# Shaping a minibinder for a cyclic nucleotide-binding domain

A lone cysteine sits among leucines on a helix near the C-terminus of the target, a cyclic nucleotide-binding domain-containing protein from Nocardioides. A 68-residue minibinder is modelled against this surface. Every structure and outcome here is a computed prediction, and no binding has been measured.

Target sequence: MAADPEIVEALGRTDLFSGLGRKHLTAIASQARLVHHAEGKDITEQGGGAAGFHLIKEGNASVHVNGQDRPGLGPGDYFGEISMIDGQPRSATVHAETEMTTISIPSWSFHPILEEEPEVAKVLLKVLCARLRAVESAR

Starting binder: GKKYFFDFYDDDEDTIRSLVRDLKKLAKILEKNIKKKNKKGGEKEKKLIDRVFKIVDKFLDKISKKKS

The predicted pose of the binder on its target:
Amino acid sequence: MAADPEIVEALGRTDLFSGLGRKHLTAIASQARLVHHAEGKDITEQGGGAAGFHLIKEGNASVHVNGQDRPGLGPGDYFGEISMIDGQPRSATVHAETEMTTISIPSWSFHPILEEEPEVAKVLLKVLCARLRAVESAR
Amino acid sequence: GKKYFFDFYDDDEDTIRSLVRDLKKLAKILEKNIKKKNKKGGEKEKKLIDRVFKIVDKFLDKISKKKS
């Protein structure tokens, strides 16, 4: 499948995927969809329980975890990457504070890429290892 | 700067467990692919996988100690 070059570029600008070459970015982007969210909608709940990755193209969101507010998200920010990989739901609610457009990748469409393209798995492994170490340092 | 969504800041243990689960899944995928290719080569990937499991084990030990 052909992929939208703007989606390829946007994914490549994230730290999550910045270690990937164009071949792999294009494969991932081909599974992405532009999704519109009306102001006031809960993005994670609109996914119908499906785990997935969401990169904000336009708009702003608020994040609530166990009734507590977290820093808000805007264009260029993403969420759901851990759930995208393991397929497990999260307890956080991401709420559209404006109309929003996201670049969204469902977990079920991402998993075959991991199985078929081991370089993708390797790059993500290194990113998540670095995050685990950073969590330890931040405490 | 870099931003990633953080389930773990309000529930460190559950977030760390999810991150560990992801790391294990990615390592298993690489291990499987090394076996498919590895009639020759793959030693660098094996070393990476071993280091990942070592890091994971350290964090799991820390979490178990805090729970106890």

The binder's helix 2 lays L19, L23, L26 and L30 along a nonpolar stretch of the target that includes I85, L114, L125, L128, L132 and that cysteine, C129. Helix 3 lies alongside, with salt bridges to target K122 and E136, while helix 1 touches target R131. Each design alters the running best, initially the starting binder, and is compared with it. Substitutions always refer to the binder.

## The leucine face and its rim

Design 1. What happens when L26K in helix 2 is combined with F59A in helix 3?

Result: Predicted affinity is far lower, and the binder cannot be placed reliably. Binder L26 normally nestles among target I85, L114, A121, L124 and L125, while F59 covers target L132 and E136. Burying a charge and removing an aromatic ring could each be costly, and this pairing cannot separate them.

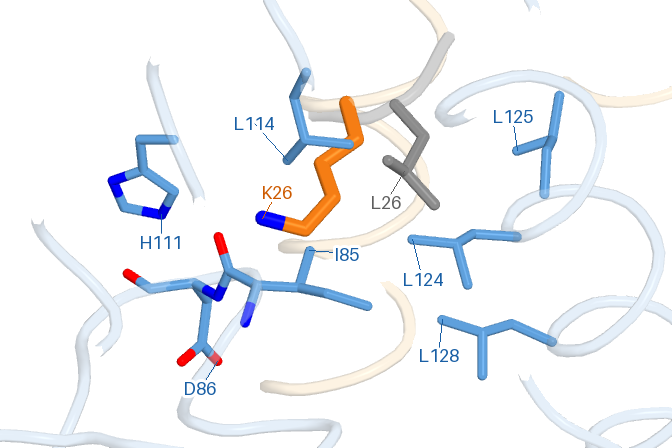
L26K laid onto the earlier pose, with the old side chain gray, the new one orange and target residues, including I85, L114 and L125, blue. Each close-up shows one of several predicted models, with close polar atoms joined by dashes; some don't hold up in repeat predictions, and the text doesn't count them.

Design 2. How does helix 2 respond to L23K with L30Q?

Result: The design scores far below the running best, with no dependable pose. Binder L23 ordinarily meets target L128, C129 and L132, and L30 meets target P118, A121 and K122. Polar side chains would probably shed water here with little compensation, though either substitution could dominate.

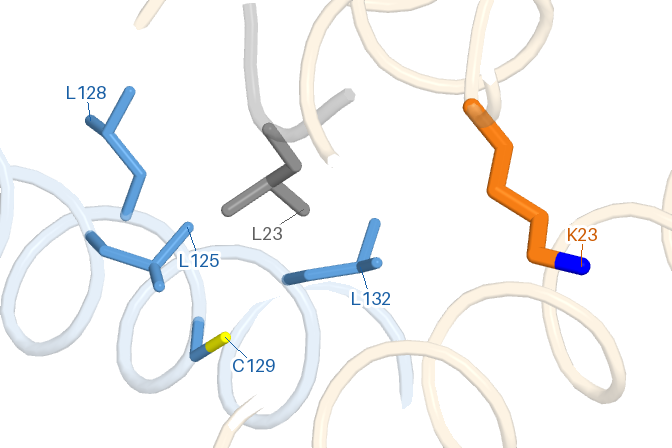
L23K laid onto the earlier pose, beside target L125, L128, C129 and L132.

Design 3. What follows from L30M in helix 2 and K62E in helix 3?

Result: Predicted affinity is about the same. Methionine keeps position 30 nonpolar, staying against target A121 and K122 while exchanging P118 for L125. Binder E62 forfeits the salt bridge to target E136 and only grazes R139, and binder D22 loses target L128. That bridge appears dispensable, perhaps because water competes for charges at the rim.

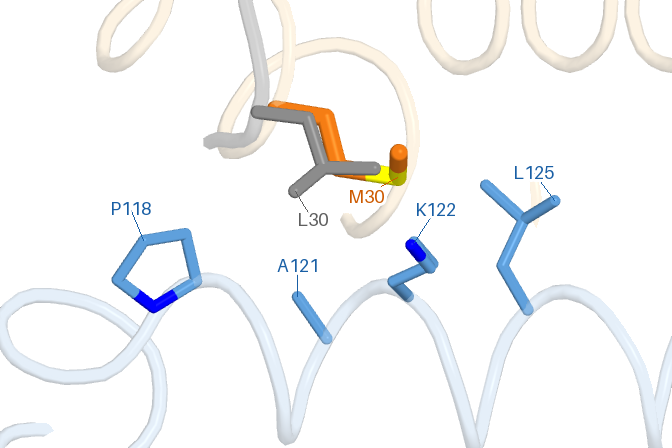
L30M with target P118, A121, K122 and L125.

Design 4. Where do F5Y in helix 1 and K62L in helix 3 leave the binder?

Result: It scores level with the running best. Binder Y5 rests on target R131, whereas F5 has no steady partner, and L62 trades the bridge to target E136 for contact with R139. The new contacts bring no net advantage.

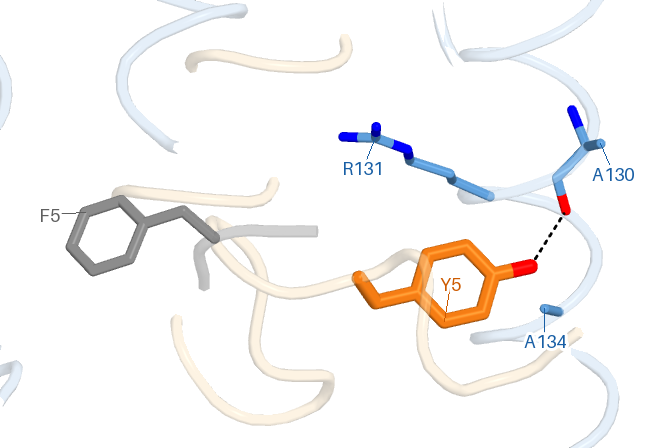
F5Y near target A130, R131 and A134, with the old binder laid onto the new pose.

## Helix 1 and the charged edges

Design 5. What does D7G do in helix 1?

Result: The modelled interface holds steady. Glycine gives up only a faint touch on target R70. Elsewhere, binder I16, S18 and L19 gain contacts with target V135, R90 and R131, respectively, and binder R51 is no longer near the like-charged target R133. Binder K25 loses its hydrogen bonds to target I85 and H111, so the shifts may cancel.

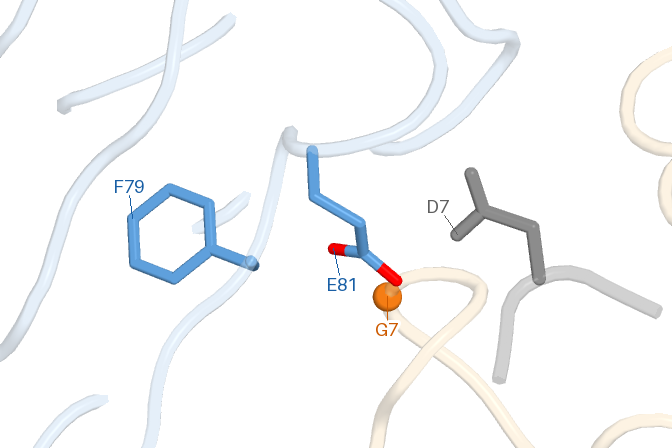
D7G with target F79 and E81, the old binder laid onto the new pose.

Design 6. How does F8M, one position along, compare?

Result: Predicted affinity barely moves. Binder F8 has no consistent partner, while the flexible methionine lies against target V63 and R70 and hydrogen-bonds to R70 through its backbone. The contacts do not explain why this brings no gain.

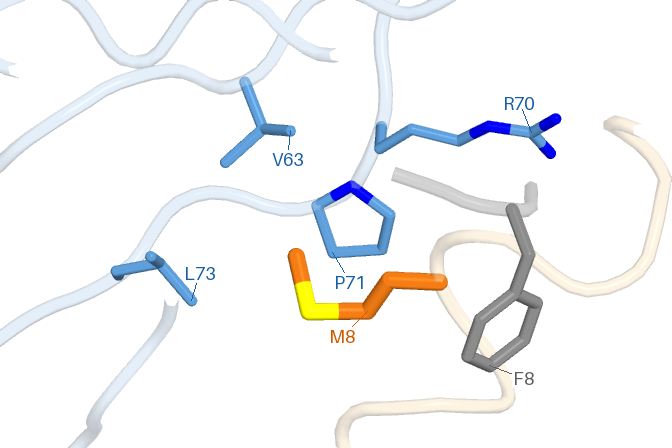
F8M near target V63, R70, P71 and L73, with the old binder laid onto the new pose.

Design 7. What comes of the charge-preserving pair E45D and K62R in helix 3?

Result: The design scores about even with the running best. The shorter D45 still forms a salt bridge with target K122. Binder R62 loses its predecessor's bridge and merely brushes target E136 and R139, while binder R21 adds packing against target D86. Again the bridge at position 62 seems optional.

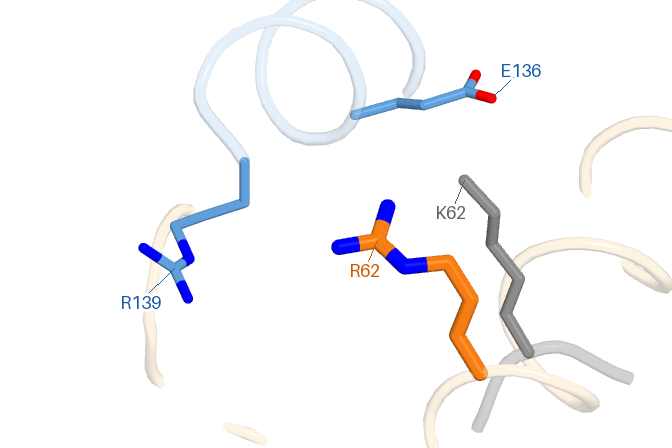
K62R beside target E136 and R139.

Design 8. What is the effect of reversing a charge early in helix 2 with D12K?

Result: Predicted affinity is higher, and this design becomes the running best. Binder D12 has no steady contact, but K12 leans on target V135, plausibly using the hydrocarbon part of its long side chain. Helix 1 also engages: binder F5 meets target V135, and F8 meets target A92 and makes a backbone hydrogen bond to target S91.

Binder R51 leaves the vicinity of the like-charged target R133, although hydrogen bonds from binder D22 and K25 to target D86 and H111 disappear. The benefit may come from this wider resettling as much as from the lysine's own contact. D12K is carried forward.

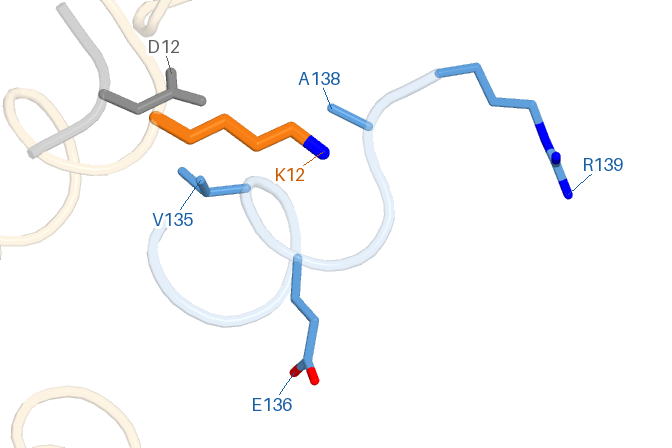
D12K with target V135, E136, A138 and R139.

## Along helix 2 and out to the flanks

Design 9. How does an aromatic ring fare in helix 2, as L19F?

Result: The modelled interface deteriorates sharply. Binder L19 fits among target I82, R131 and L132, and phenylalanine loses R131. The recently acquired contact of binder F5 with target V135 also goes, as does the hydrogen bond from binder F8 to target S91. New contacts, such as binder I55 on target C129, do not compensate. The rigid ring probably fits poorly and displaces helix 1, despite being nonpolar.

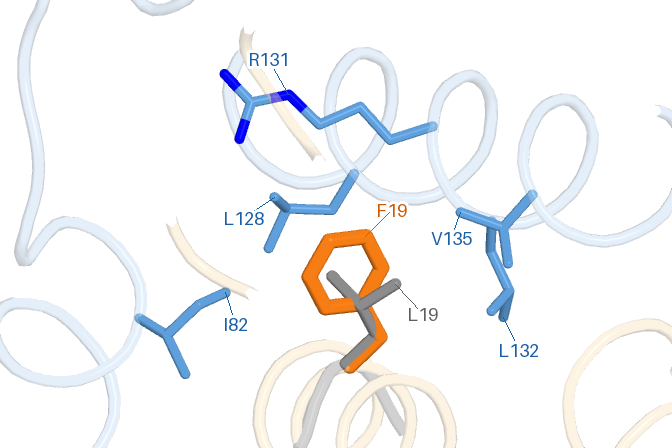
L19F among target I82, L128, R131, L132 and V135.

Design 10. What happens with I16Q and N33M, toward opposite ends of helix 2?

Result: Predicted affinity is much lower. Binder Q16 still touches target L132 and V135, but brings a polar amide to nonpolar partners. M33 lies against target E115, E117 and P118, without asparagine's hydrogen bond to the E115 backbone. Binder F5 and F6 also lose target V135 and A138, respectively. Either substitution could be responsible.

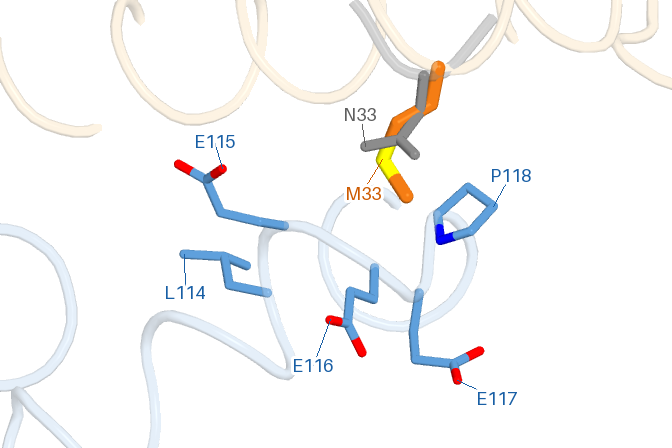
N33M beside target L114, E115, E117 and P118.

Design 11. What does Y4K do in helix 1?

Result: The design scores on a par with the running best. Neither side chain holds a steady target contact in this pose, which probably explains the tolerance. Binder I29 loses its touch on target E115 at no evident cost.

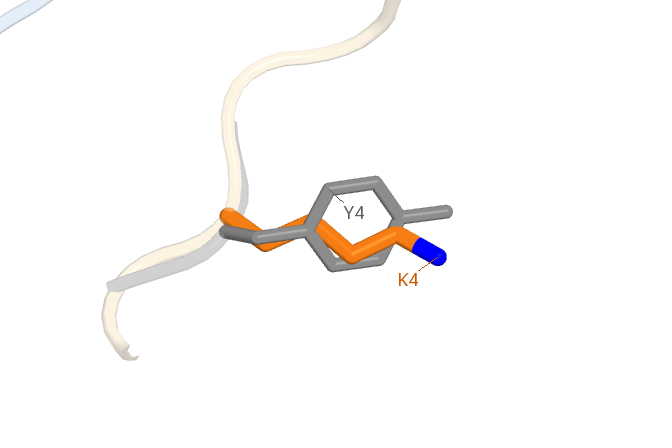
Y4K, with no target residue near enough to be drawn.

Design 12. How do D22K and L30S together affect helix 2?

Result: The design falls far below the running best, and its placement becomes uncertain. Binder D22 sits against target I82, I85, D86 and L128, so lysine might seem a natural partner for the acidic D86. It may be too long for that space, however, or serine may be too small and polar to replace L30 against target P118 and K122. Their effects remain entangled.

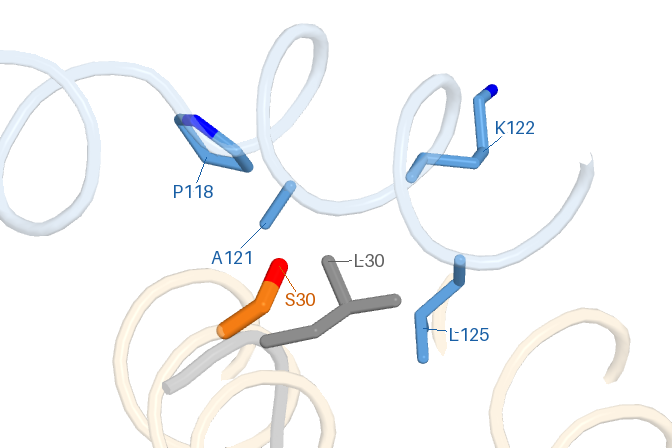
L30S laid onto the earlier pose, near target P118, A121, K122 and L125.

## The ends of helix 3

Design 13. What follows from K66R near the binder's C-terminus?

Result: Predicted affinity is essentially unchanged. Neither lysine nor arginine engages the target steadily, and the positive charge is preserved.

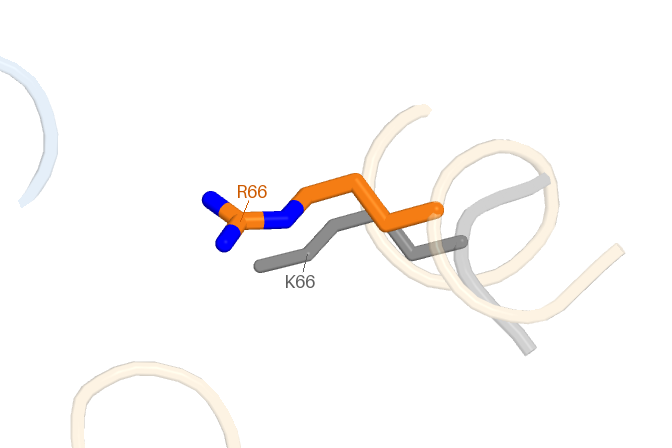
K66R, with no target residue close enough to show.

Design 14. And if E45D accompanies K66R?

Result: The modelled interface is about as good as before. Binder D45 retains both packing and the salt bridge with target K122, R66 stays unengaged, and binder L48 loses target K126. As in design 7, either acidic side chain seems to serve at position 45.

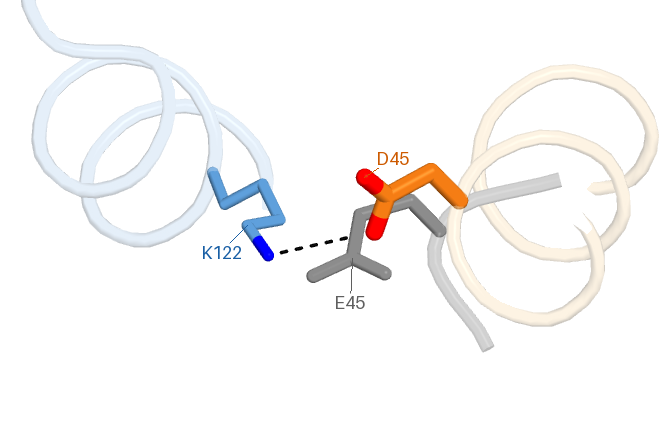
E45D with target K122.

## Around the target's strands and its cysteine

Design 15. How does F8M in helix 1 fare with K12 in place?

Result: It scores level with the running best. Binder F8 now rests on target V63, L73, F79 and A92. Methionine keeps V63 and F79, along with the backbone hydrogen bond to target S91, so this patch appears to accept either nonpolar side chain.

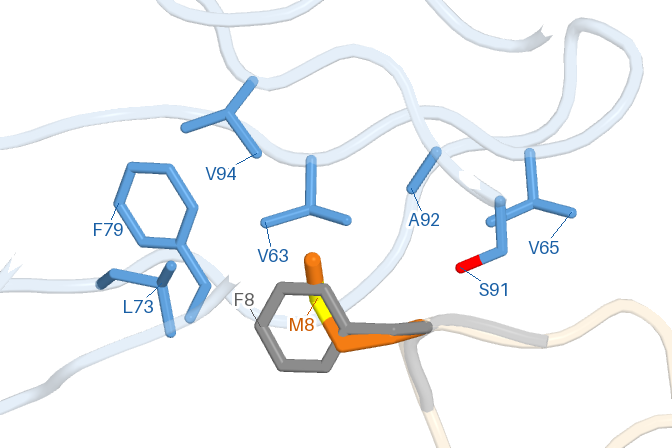
F8M among target V63, L73, F79, S91 and A92.

Design 16. What happens when F8M is joined by I55L in helix 3?

Result: The modelled interface improves, and both substitutions pass into the new running best. Binder M8 makes the same contacts as in design 15. Whereas I55 touches only target L132, L55 reaches C129, L132 and R133. Leucine branches farther from the backbone than isoleucine, which may suit the surface around the cysteine.

Binder Y4 also settles on target L73 and Y78 and hydrogen-bonds to the Y78 backbone, while a few contacts lapse, including binder F5 with target V135. Since F8M alone is neutral, I55L is the likely source of the gain, at least alongside M8.

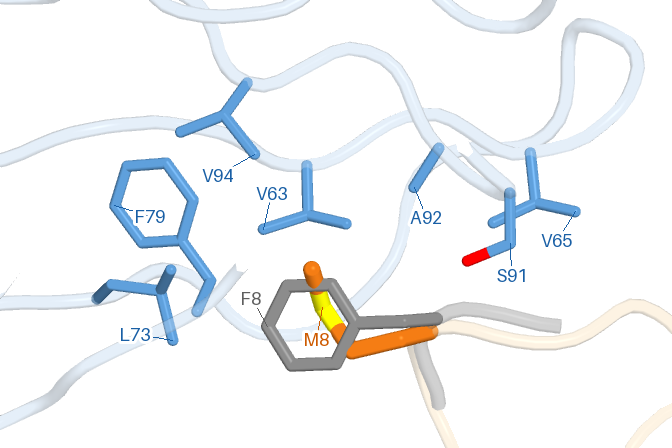
F8M with target V63, V65, F79, S91 and V94.

Design 17. What does K2L do in the binder's N-terminal loop?

Result: Predicted affinity stays about the same, so K2 is retained. Leucine gives up a salt bridge to target D77 and a hydrogen bond to the backbone of target G76, and rests on R131 instead. Target Y78 gains a backbone hydrogen bond with binder G1 but loses binder Y4. This end seems able to adopt comparable arrangements.

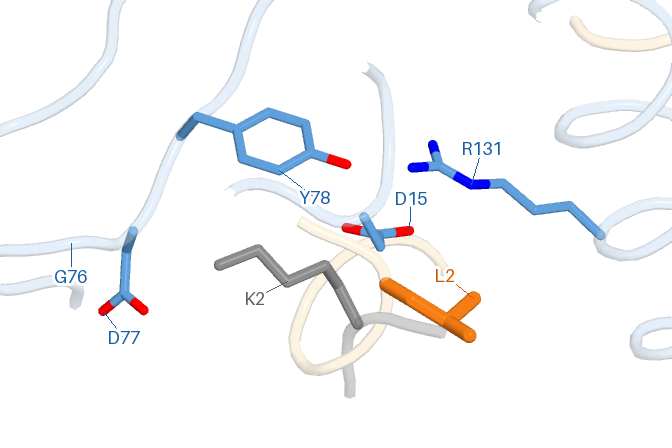
K2L near target D15, G76, D77, Y78 and R131.

## The whole interface

Design 16 is the overall best. It carries F8M, D12K and I55L, scores far above the starting binder and has a confidently predicted interface.

Final binder: GKKYFFDMYDDKEDTIRSLVRDLKKLAKILEKNIKKKNKKGGEKEKKLIDRVFKLVDKFLDKISKKKS

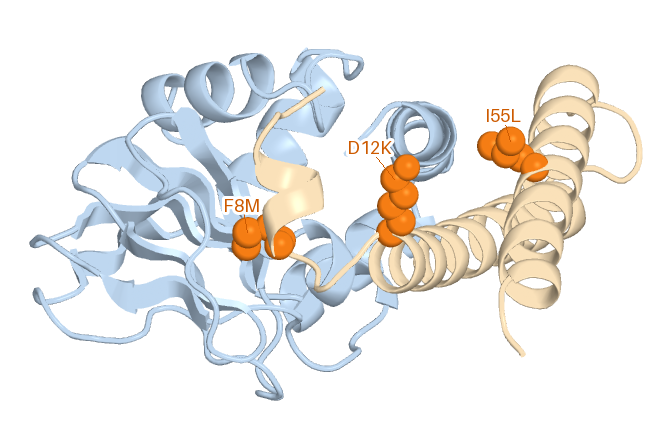
The final complex, with the target pale blue, the binder pale orange and the side chains changed by F8M, D12K and I55L as orange spheres.

The predictions favor an aliphatic stripe on binder helix 2, made of I16, L19, L23 and L26, covering target I85, L114, L125, L128, C129, L132 and V135. Leucine or methionine at binder position 30 extends it. Alongside, they favor leucine at binder position 55 against target C129, flanked by the nonpolar V52 and F59 of helix 3, and lysine at binder position 12 against target V135.

The edges are more permissive. Binder position 8 takes phenylalanine or methionine against target V63 and F79, and position 45 takes either acid opposite target K122. Binder positions 2, 62 and 66 show little preference among the residues tried.

The clearest thing to avoid is phenylalanine at binder position 19. The predictions also disfavor designs that put polar or charged side chains into the stripe. That evidence comes from paired substitutions, as does the case for keeping binder D22, N33 and F59, so the individual contributions remain uncertain.